The target is a DUF559 domain-containing protein from Microbacteriaceae, possibly one domain of a longer chain, and the starting design is a helical minibinder of 87 residues.

Target sequence: MDAGRRAGAPKLRAALATIRVGAMSPLETDLRLALVDAHLPEPELDVEIRDSRGHLVAIADCAYPERRIVIEAEGDHHRTDAAQWARDIERAAALASLGWDVVRATSAHIRGWDRRVVRMVRAALARSG

Starting binder: SEEEEAERVARLFARLYDEAGPEALADADSQLRFMHRVEVAYKEGSGPALTEEEFLAVIDAGDEDNEALGRFRHLFLDAIIEYVSSQ

Co-folded model of the target and the binder:
């Protein structure tokens, strides 16, 4: 639904919008639809996650902030050079260290006939209790 | 099975990270070298291991056409999340 623009720091927003607009994919749309169709809460989009001192750690595509759950769609094919690997590692570690439950879903989890992503998110919601 | 692979990579990650310490992920160069160590352990007995130089060359070239490495990438990131969450 609202996969659109966000207010906030213009320079960071512009850089992320360039990357996300060019890479904003049907997979992220399918993820949202899978959750809604399963009657799970509608996730918030483009959620800024900050550490205890207010520093921006990540911007999550989909999240349940009150539950500290991040849901990320991981495409089957995309640029995965050394710089991207390092960024992915740092992002994963940072979110986990702040106590966020990070649900990483592949195309198979989202689009597979059994819609495994729904079970993954339902389990995360149950853990957050 | 995917769950068995994930459990195996998570155990390898935890063991090797406990041995190496936090410096293993302190910067990009350390992260790539550590990823290679886990990848070698993960592939033990299932095929020839890449040297560190070969591994880095594959990563630098982009791993889009290397499905085995792409699967490892996914498992490795999940292992980080699981390790940090369990601390």
């Amino acid at each position: 639904m609202d996969a659109g623009r966000r207010a906030g720091a213009p320079k960071l927003r512009a850089a992320l919008a360039t990357i996300r607009v060019g890479a904003m994919s049907p997979l992220e749309t399918d993820l949202r639809l899978a959750l809604v169709d399963a009657h799970l809460p509608e996730p918030e989009l483009d959620v800024e996650i900050r550490d205890s001192r207010g520093h921006l750690v990540a911007i999550a595509d989909c999240a349940y902030p009150e539950r500290r759950i991040v849901i990320e769609a991981e495409g089957d094919h995309h640029r995965t050079d050394a710089a991207q690997w390092a960024r992915d590692i740092e992002r994963a570690a940072a979110l986990a260290s702040l106590g966020w439950d990070v649900v990483r879903a592949t195309s198979a989890h989202i689009r597979g006939w059994d819609r495994r992503v729904v079970r993954m998110v339902r389990a995360a919601l149950a853990r957050s209790g | 099975s995917e769950e068995e692979e994930a459990e195996r990579v998570a155990r390898l990650f935890a063991r090797l990270y406990d041995e190496a310490g936090p410096e293993a992920l302190a910067d990009a160069d350390s992260q790539l070298r550590f990823m290679h160590r886990v990848e070698v352990a993960y592939k033990e007995g299932s095929g020839p291991a890449l040297t560190e130089e070969e591994f880095l060359a594959v990563i630098d070239a982009g791993d889009e056409d290397n499905e085995a490495l792409g699967r490892f990438r996914h498992l490795f990131l999940d292992a980080i999340i699981e390790y940090v969450s369990s601390q």

All structures and binding effects here are model predictions, and experiments might show otherwise.

The binder's fifth helix supplies most of the interface. Its Phe76, Leu77, Ile80, Ile81 and Val84 lie along a target helix bearing Ile89, Ala92, Ala93 and Ala96, while its Arg73 and Asp78 pair with charged target residues. Binder Met35, Ile59 and Leu69 gather around target Trp85. Each variant is compared with the parent, meaning the best design so far.

Problem. Is the G62A, E64I, R73L variant predicted to be a stronger binder than the parent?

Solution. No, much weaker. In the parent, binder Arg73 on helix 5 forms salt bridges with target Glu74 and Asp88, while the loop residues Gly62 and Glu64 only graze the target. The variant cannot be placed reliably. Leucine's lack of charge is a plausible cause, but the three mutations cannot be separated.

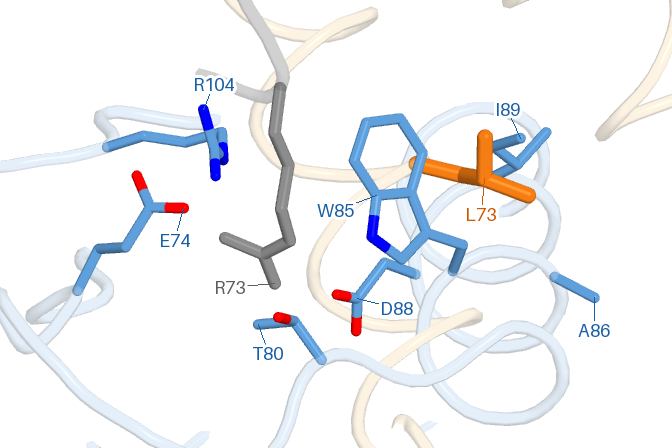
R73L on the parent's pose near target Glu74, Trp85 and Asp88, with the old side chain gray, the new one orange and target residues blue. These views use one predicted model apiece and draw its polar contacts as dashes; the text follows the consensus of the predictions, so the two can differ.

Problem. Tag the predicted binding of the L25M, V84D variant as better, worse or a tie.

Solution. Worse, by a wide margin. Binder Leu25 on helix 2 only brushes target Ile89, whereas Val84 on helix 5 rests against target Ala96 and Ser97. No dependable pose emerges. Aspartate may pay to shed water there without finding a partner charge, though L25M could contribute.

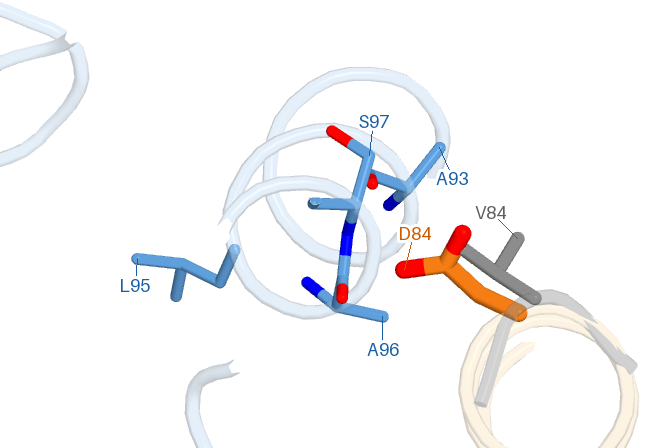
V84D on the parent's pose, beside target Ala96 and Ser97.

Problem. Is the interaction with the target likely to be reinforced by M35S?

Solution. No, likely undermined severely. Binder Met35 reaches from helix 3 to target Trp85, and with serine the model finds no convincing complex. A short polar side chain presumably cannot cover the indole ring as methionine does.

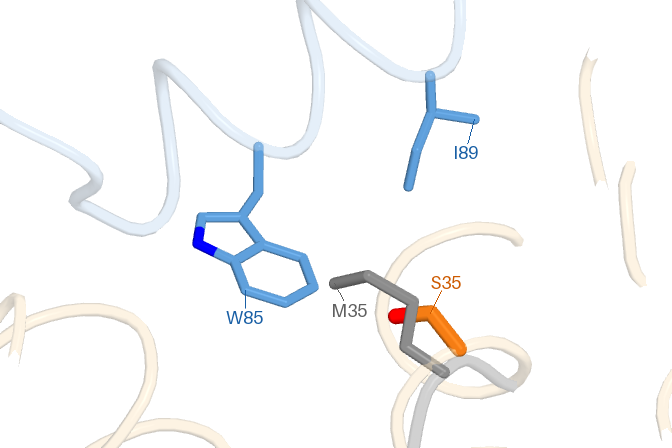
M35S on the parent's pose, near target Trp85 and Ile89.

Problem. Is the D63S, R73Y variant predicted to strengthen or weaken binding?

Solution. Predicted to weaken it greatly. The parent's loop residue Asp63 touches target Thr80, and its Arg73 bridges the two target acids. The variant's placement is uncertain. Tyrosine offers bulk but no positive charge, which again points to position 73 without clearing D63S.

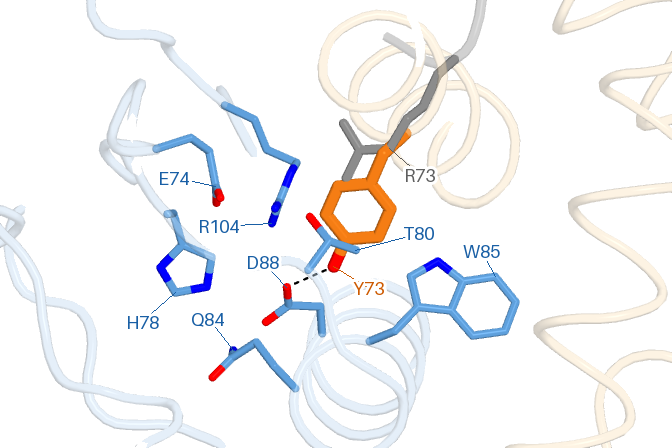
R73Y with target Glu74, Trp85 and Asp88.

Problem. Is the E2L, L77I, V84K variant expected to bind more strongly than the parent?

Solution. No, far more weakly. Binder Glu2 on helix 1 hydrogen-bonds to target His109 and pairs with Arg116, which leucine cannot do. Binder Leu77 nestles among target Asp88, Ile89 and Arg104, and V84K puts a charge beside target Ala96. With no trustworthy pose, any of the three could be responsible.

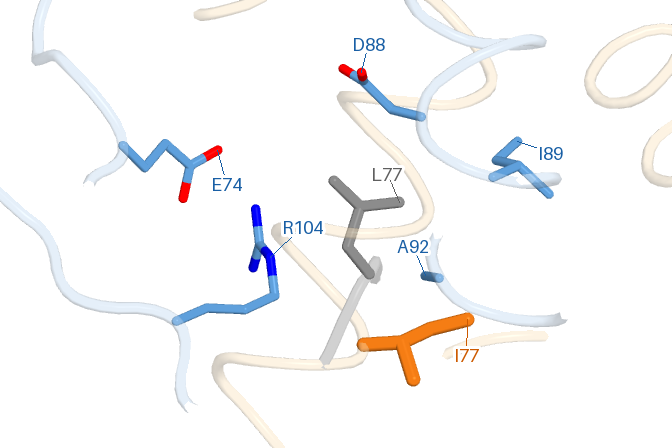
L77I on the parent's pose, among target Asp88, Ile89 and Arg104.

Problem. Is predicted binding better, worse or tied with A28Q?

Solution. Better. Binder Ala28 on helix 3 scarcely reaches target Ala86, while the longer glutamine lies against both Ala82 and Ala86. The added coverage probably explains the gain, and this variant becomes the parent.

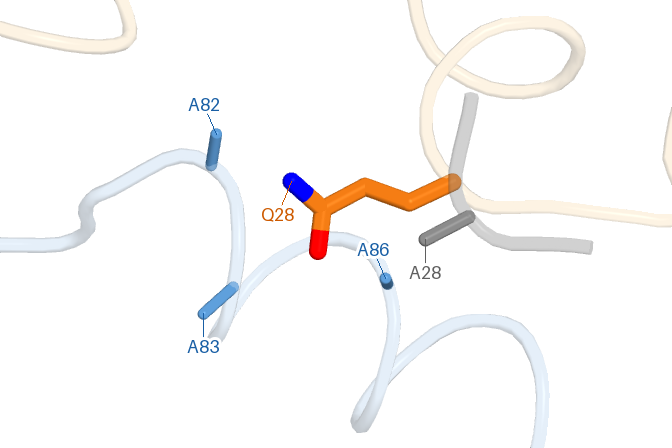
A28Q beside target Ala82, Ala83 and Ala86.

Problem. Are Q31K and H74N together likely to reinforce the interaction?

Solution. Yes, likely reinforced. On binder helix 3, Lys31 keeps glutamine's contacts with target Ala86 and Ile89 and adds a salt bridge to Glu90. On helix 5, Asn74 gives up histidine's hydrogen bond to target Glu74 and only skims Arg104 and Thr106. Binder Asp60 also gains a hydrogen bond to the backbone of target Ala82. The new charge pair is an appealing explanation, but neither mutation is tested alone. Both are carried forward.

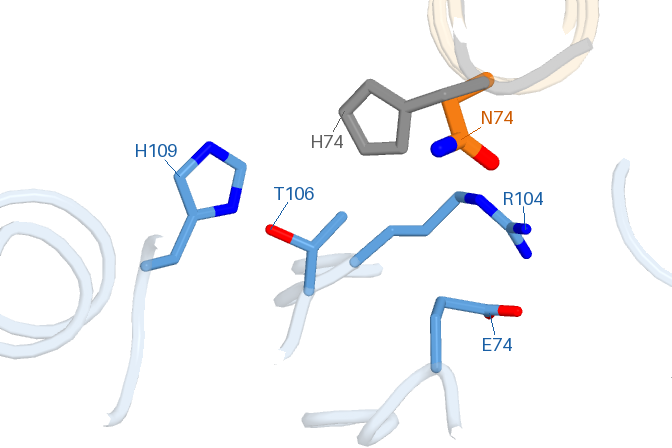
H74N near target Glu74, Arg104 and Thr106.

Problem. Is L77K predicted to strengthen or weaken binding?

Solution. Predicted to weaken it sharply. Binder Leu77 fits between target Asp88, Ile89 and Arg104, and the lysine variant has no credible pose. Although Asp88 might seem an inviting partner, lysine probably loses leucine's close nonpolar fit and brings a like charge toward Arg104.

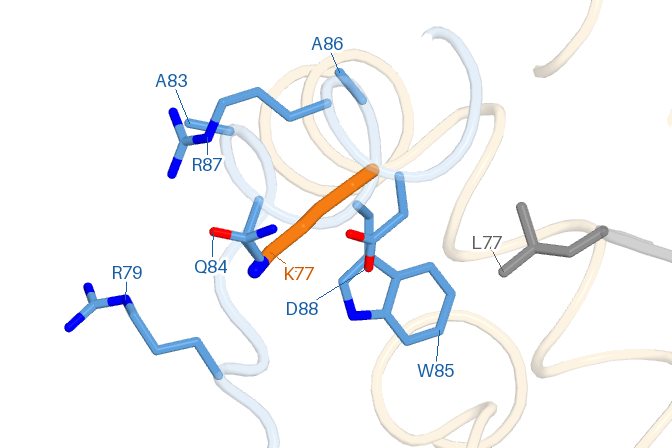
L77K on the parent's pose, with target Trp85, Arg87 and Asp88.

Problem. Does L77I alone give a stronger predicted binder than the parent?

Solution. No, a much weaker one. Binder Ile77 still meets target Arg104 but loses Asp88 and Ile89, and small gains elsewhere do not compensate. Isoleucine is as nonpolar as leucine but branches nearer the backbone, so this site appears to select for shape too.

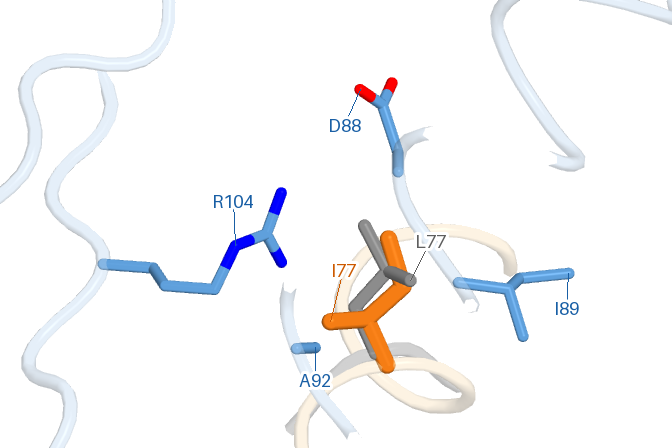
L77I among target Asp88, Ile89 and Arg104.

Problem. Tag the L32F, R73L variant's expected binding as better, worse or a tie.

Solution. Much worse. Binder Leu32 on helix 3 sits against target Ala82, where phenylalanine may be too bulky, and R73L again removes the charge that serves target Glu74 and Asp88. The model cannot settle on a pose, and the two effects remain entangled.

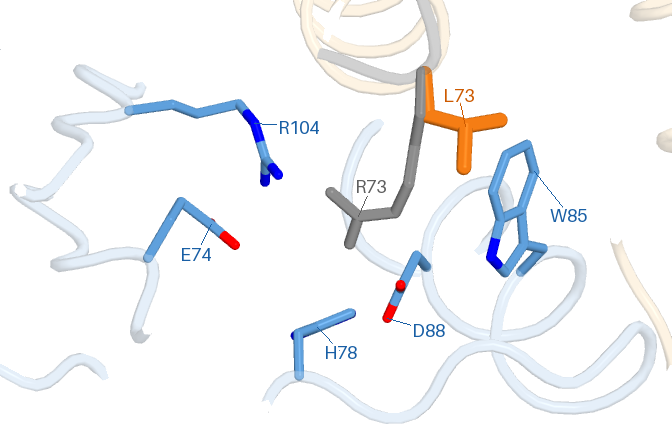
R73L on the parent's pose, near target Glu74, Trp85 and Asp88.

Problem. Is the interaction likely to be reinforced by E3K, K31V and L69V?

Solution. No, likely undermined badly, with no reliable complex. Valine cannot reproduce binder Lys31's salt bridge to target Glu90, and at position 69 on helix 5 it may fall short of target Trp85. E3K also reverses a binder charge that lies just within reach of target Arg116. Each could play a part.

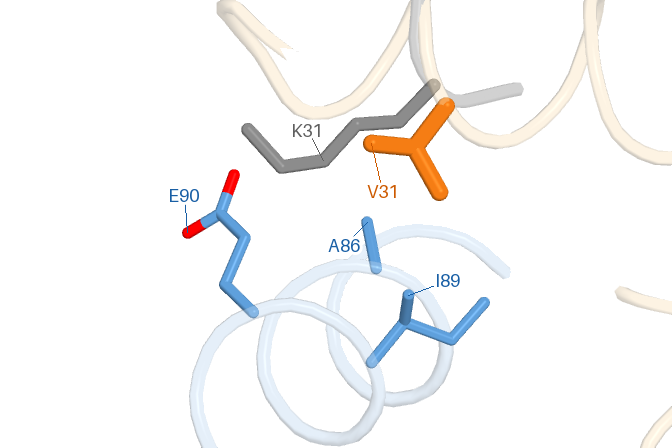
K31V beside target Ala86, Ile89 and Glu90.

Problem. Is the I59Y, I80W variant predicted to strengthen or weaken binding?

Solution. Predicted to weaken it considerably. Binder Ile59 on helix 4 fits against target Asp81 and Trp85, and binder Ile80 against target Ile89 and Ala93. The variant lacks a clear pose, perhaps because one or both aromatic rings crowd an already close fit.

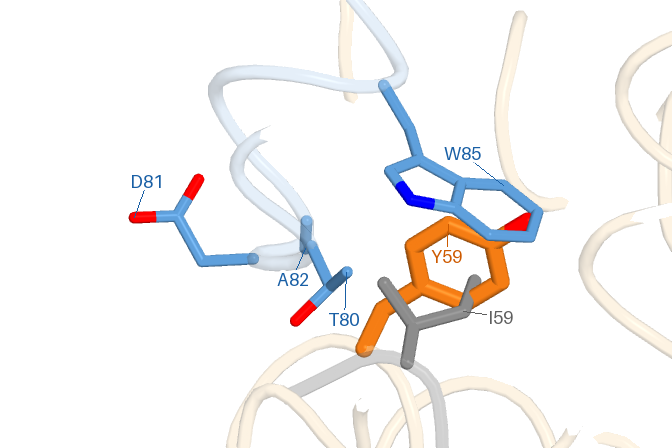
I59Y on the parent's pose, near target Asp81, Ala82 and Trp85.

Problem. Should the K31E, L77M, D78I variant be a stronger binder than the parent, by prediction?

Solution. No, far weaker. K31E sets an acid opposite target Glu90, D78I removes the binder's charge partner for target Arg104, and L77M reshapes a sensitive contact. No binding arrangement is well supported, and the cost cannot be assigned to one mutation.

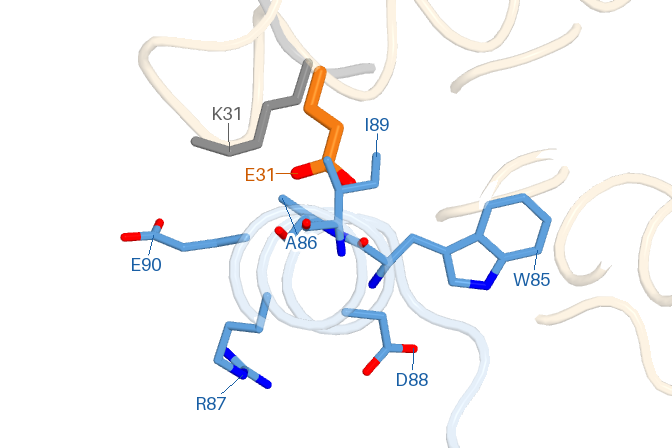
K31E on the parent's pose, near target Ile89 and Glu90.

Problem. Is the Q28A, D60N, E64Y variant predicted to be better, worse or a tie?

Solution. Better. The binder's loop residue Glu64 has no lasting target contact, whereas Tyr64 leans on target His78 and hydrogen-bonds to its backbone. Asn60 on helix 4 keeps the hydrogen bond to the backbone of target Ala82 and drops a negative charge beside target Asp81. Either might help, though neither is isolated. Returning to Ala28 gives up most of glutamine's contact, so that earlier gain is dispensable in this combination. All three mutations pass into the new parent.

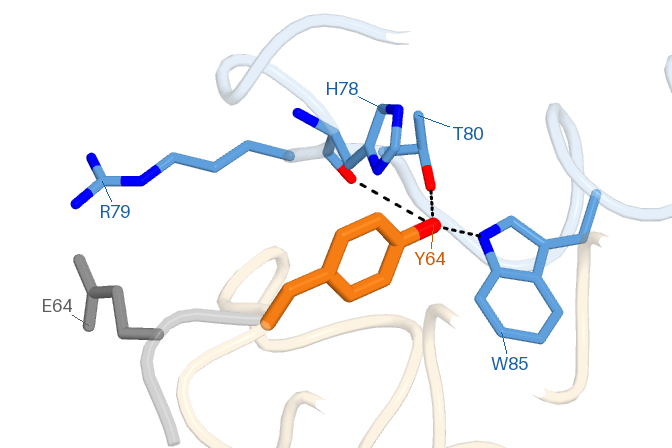
E64Y near target His78 and Thr80, with the old binder laid onto the new pose.

Problem. Are E2L, Y64F and I80V likely to reinforce the interaction?

Solution. No, likely undermined heavily, and the pose becomes doubtful. Binder Leu2 cannot make glutamate's polar links to target His109 and Arg116. Phe64 lacks the hydroxyl that presumably bonds to the target's His78 backbone, and Val80 offers less surface to target Ile89, Ala92 and Ala93. Their separate costs are unknown.

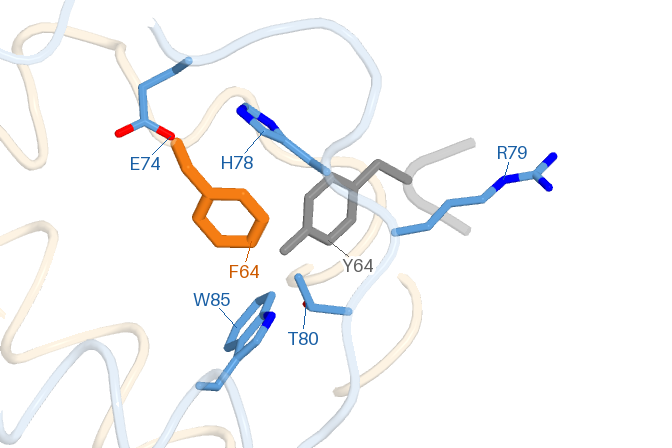
Y64F on the parent's pose, beside target His78 and Thr80.

Problem. Is the L32M, N60T variant predicted to strengthen or weaken binding?

Solution. Predicted to weaken it greatly. Binder Leu32 now touches target Ala82, Trp85 and Ala86, and Asn60 bonds to the Ala82 backbone. The variant is not placed with any certainty. Threonine may be too short for that bond, or methionine may fit less snugly.

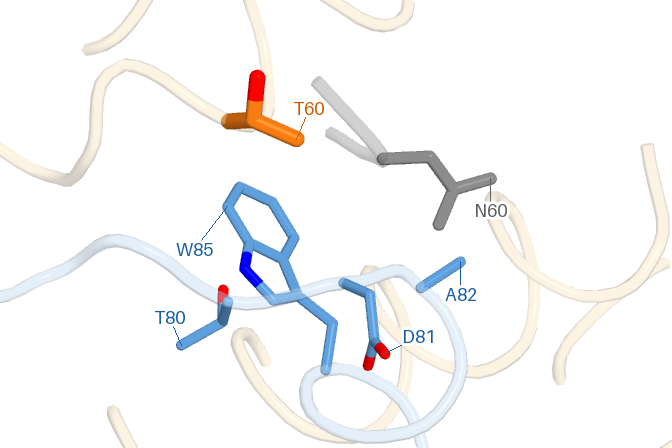
N60T on the parent's pose, near target Asp81 and Ala82.

Problem. Is the R73Q variant a stronger predicted binder than the parent?

Solution. No, much weaker, with no dependable pose. This mutation isolates binder Arg73, which rests on target Trp85 while bridging Glu74 and Asp88. Glutamine is polar but shorter and neutral, so charge and reach seem to matter, in keeping with the leucine and tyrosine variants.

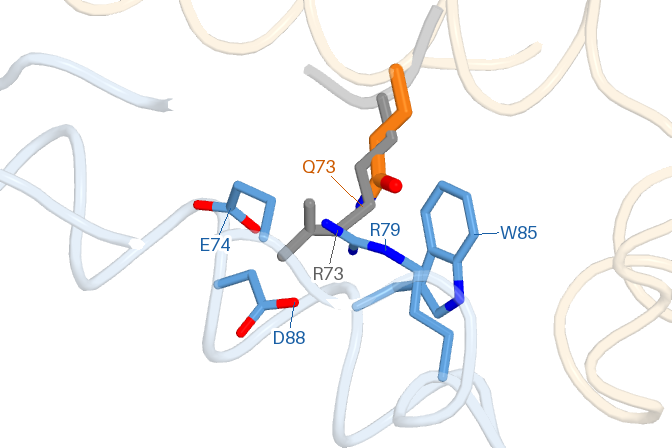
R73Q with target Glu74, Trp85 and Asp88.

Problem. Tag the predicted effect of F55Y as better, worse or a tie.

Solution. Worse, and by a lot. Binder Phe55 on helix 4 makes only glancing contact with target Trp85, and tyrosine makes none consistently. Elsewhere, binder Leu32 loses target Ala86 and binder Ile80 loses target Ala92, while other contacts form. These modest shifts do not explain so large a drop.

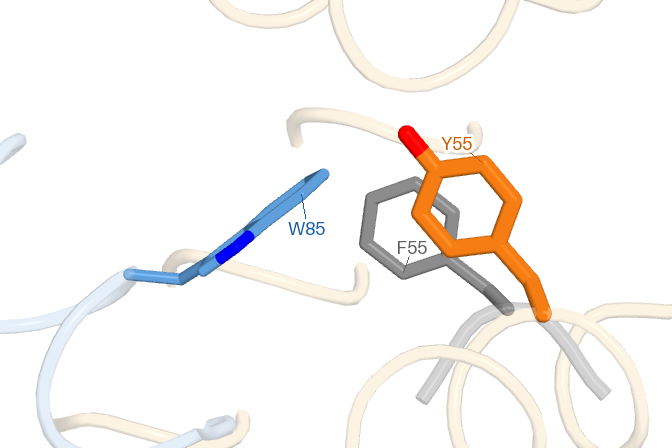
F55Y near target Trp85.

The best design overall carries Q31K, D60N, E64Y and H74N, with position 28 back at alanine. It is predicted to bind far better than the starting design, and its interface is modelled with confidence.

Final binder: SEEEEAERVARLFARLYDEAGPEALADADSKLRFMHRVEVAYKEGSGPALTEEEFLAVINAGDYDNEALGRFRNLFLDAIIEYVSSQ

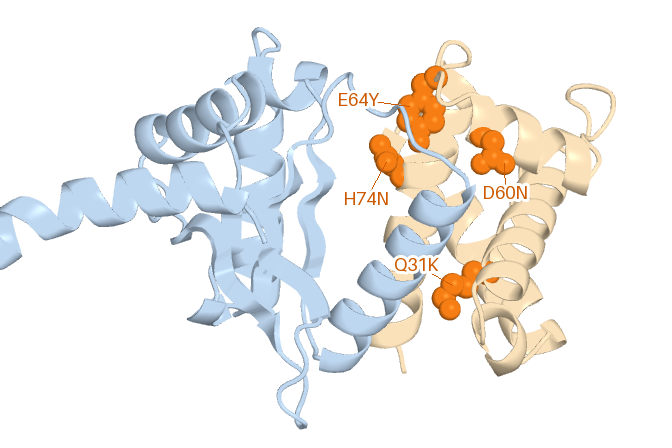
The final complex, with the target pale blue, the binder pale orange and side chains that differ from the start as orange spheres.

The predictions favor a closely fitted nonpolar center. Target Trp85 is covered by binder Leu32, Met35, Ile59 and Leu69, and the target surface from Ile89 to Ala96 by binder Phe76, Leu77, Ile80, Ile81 and Val84. Around this center they favor matched charges: binder Arg73 for target Glu74 and Asp88, Lys31 for Glu90, Asp78 for Arg104, and Glu2 for Arg116. Binder Asn60 and Tyr64 supply hydrogen bonds to the target backbone at Ala82 and His78.

Single mutations give the clearest warnings: avoid shrinking binder Met35 to serine, neutralizing Arg73, swapping Leu77 for lysine or even isoleucine, or adding a hydroxyl to Phe55. Charges at binder position 84, large rings at 32, 59 or 80, and removal of the other salt bridges also look unfavorable, though that evidence comes only from combined mutations.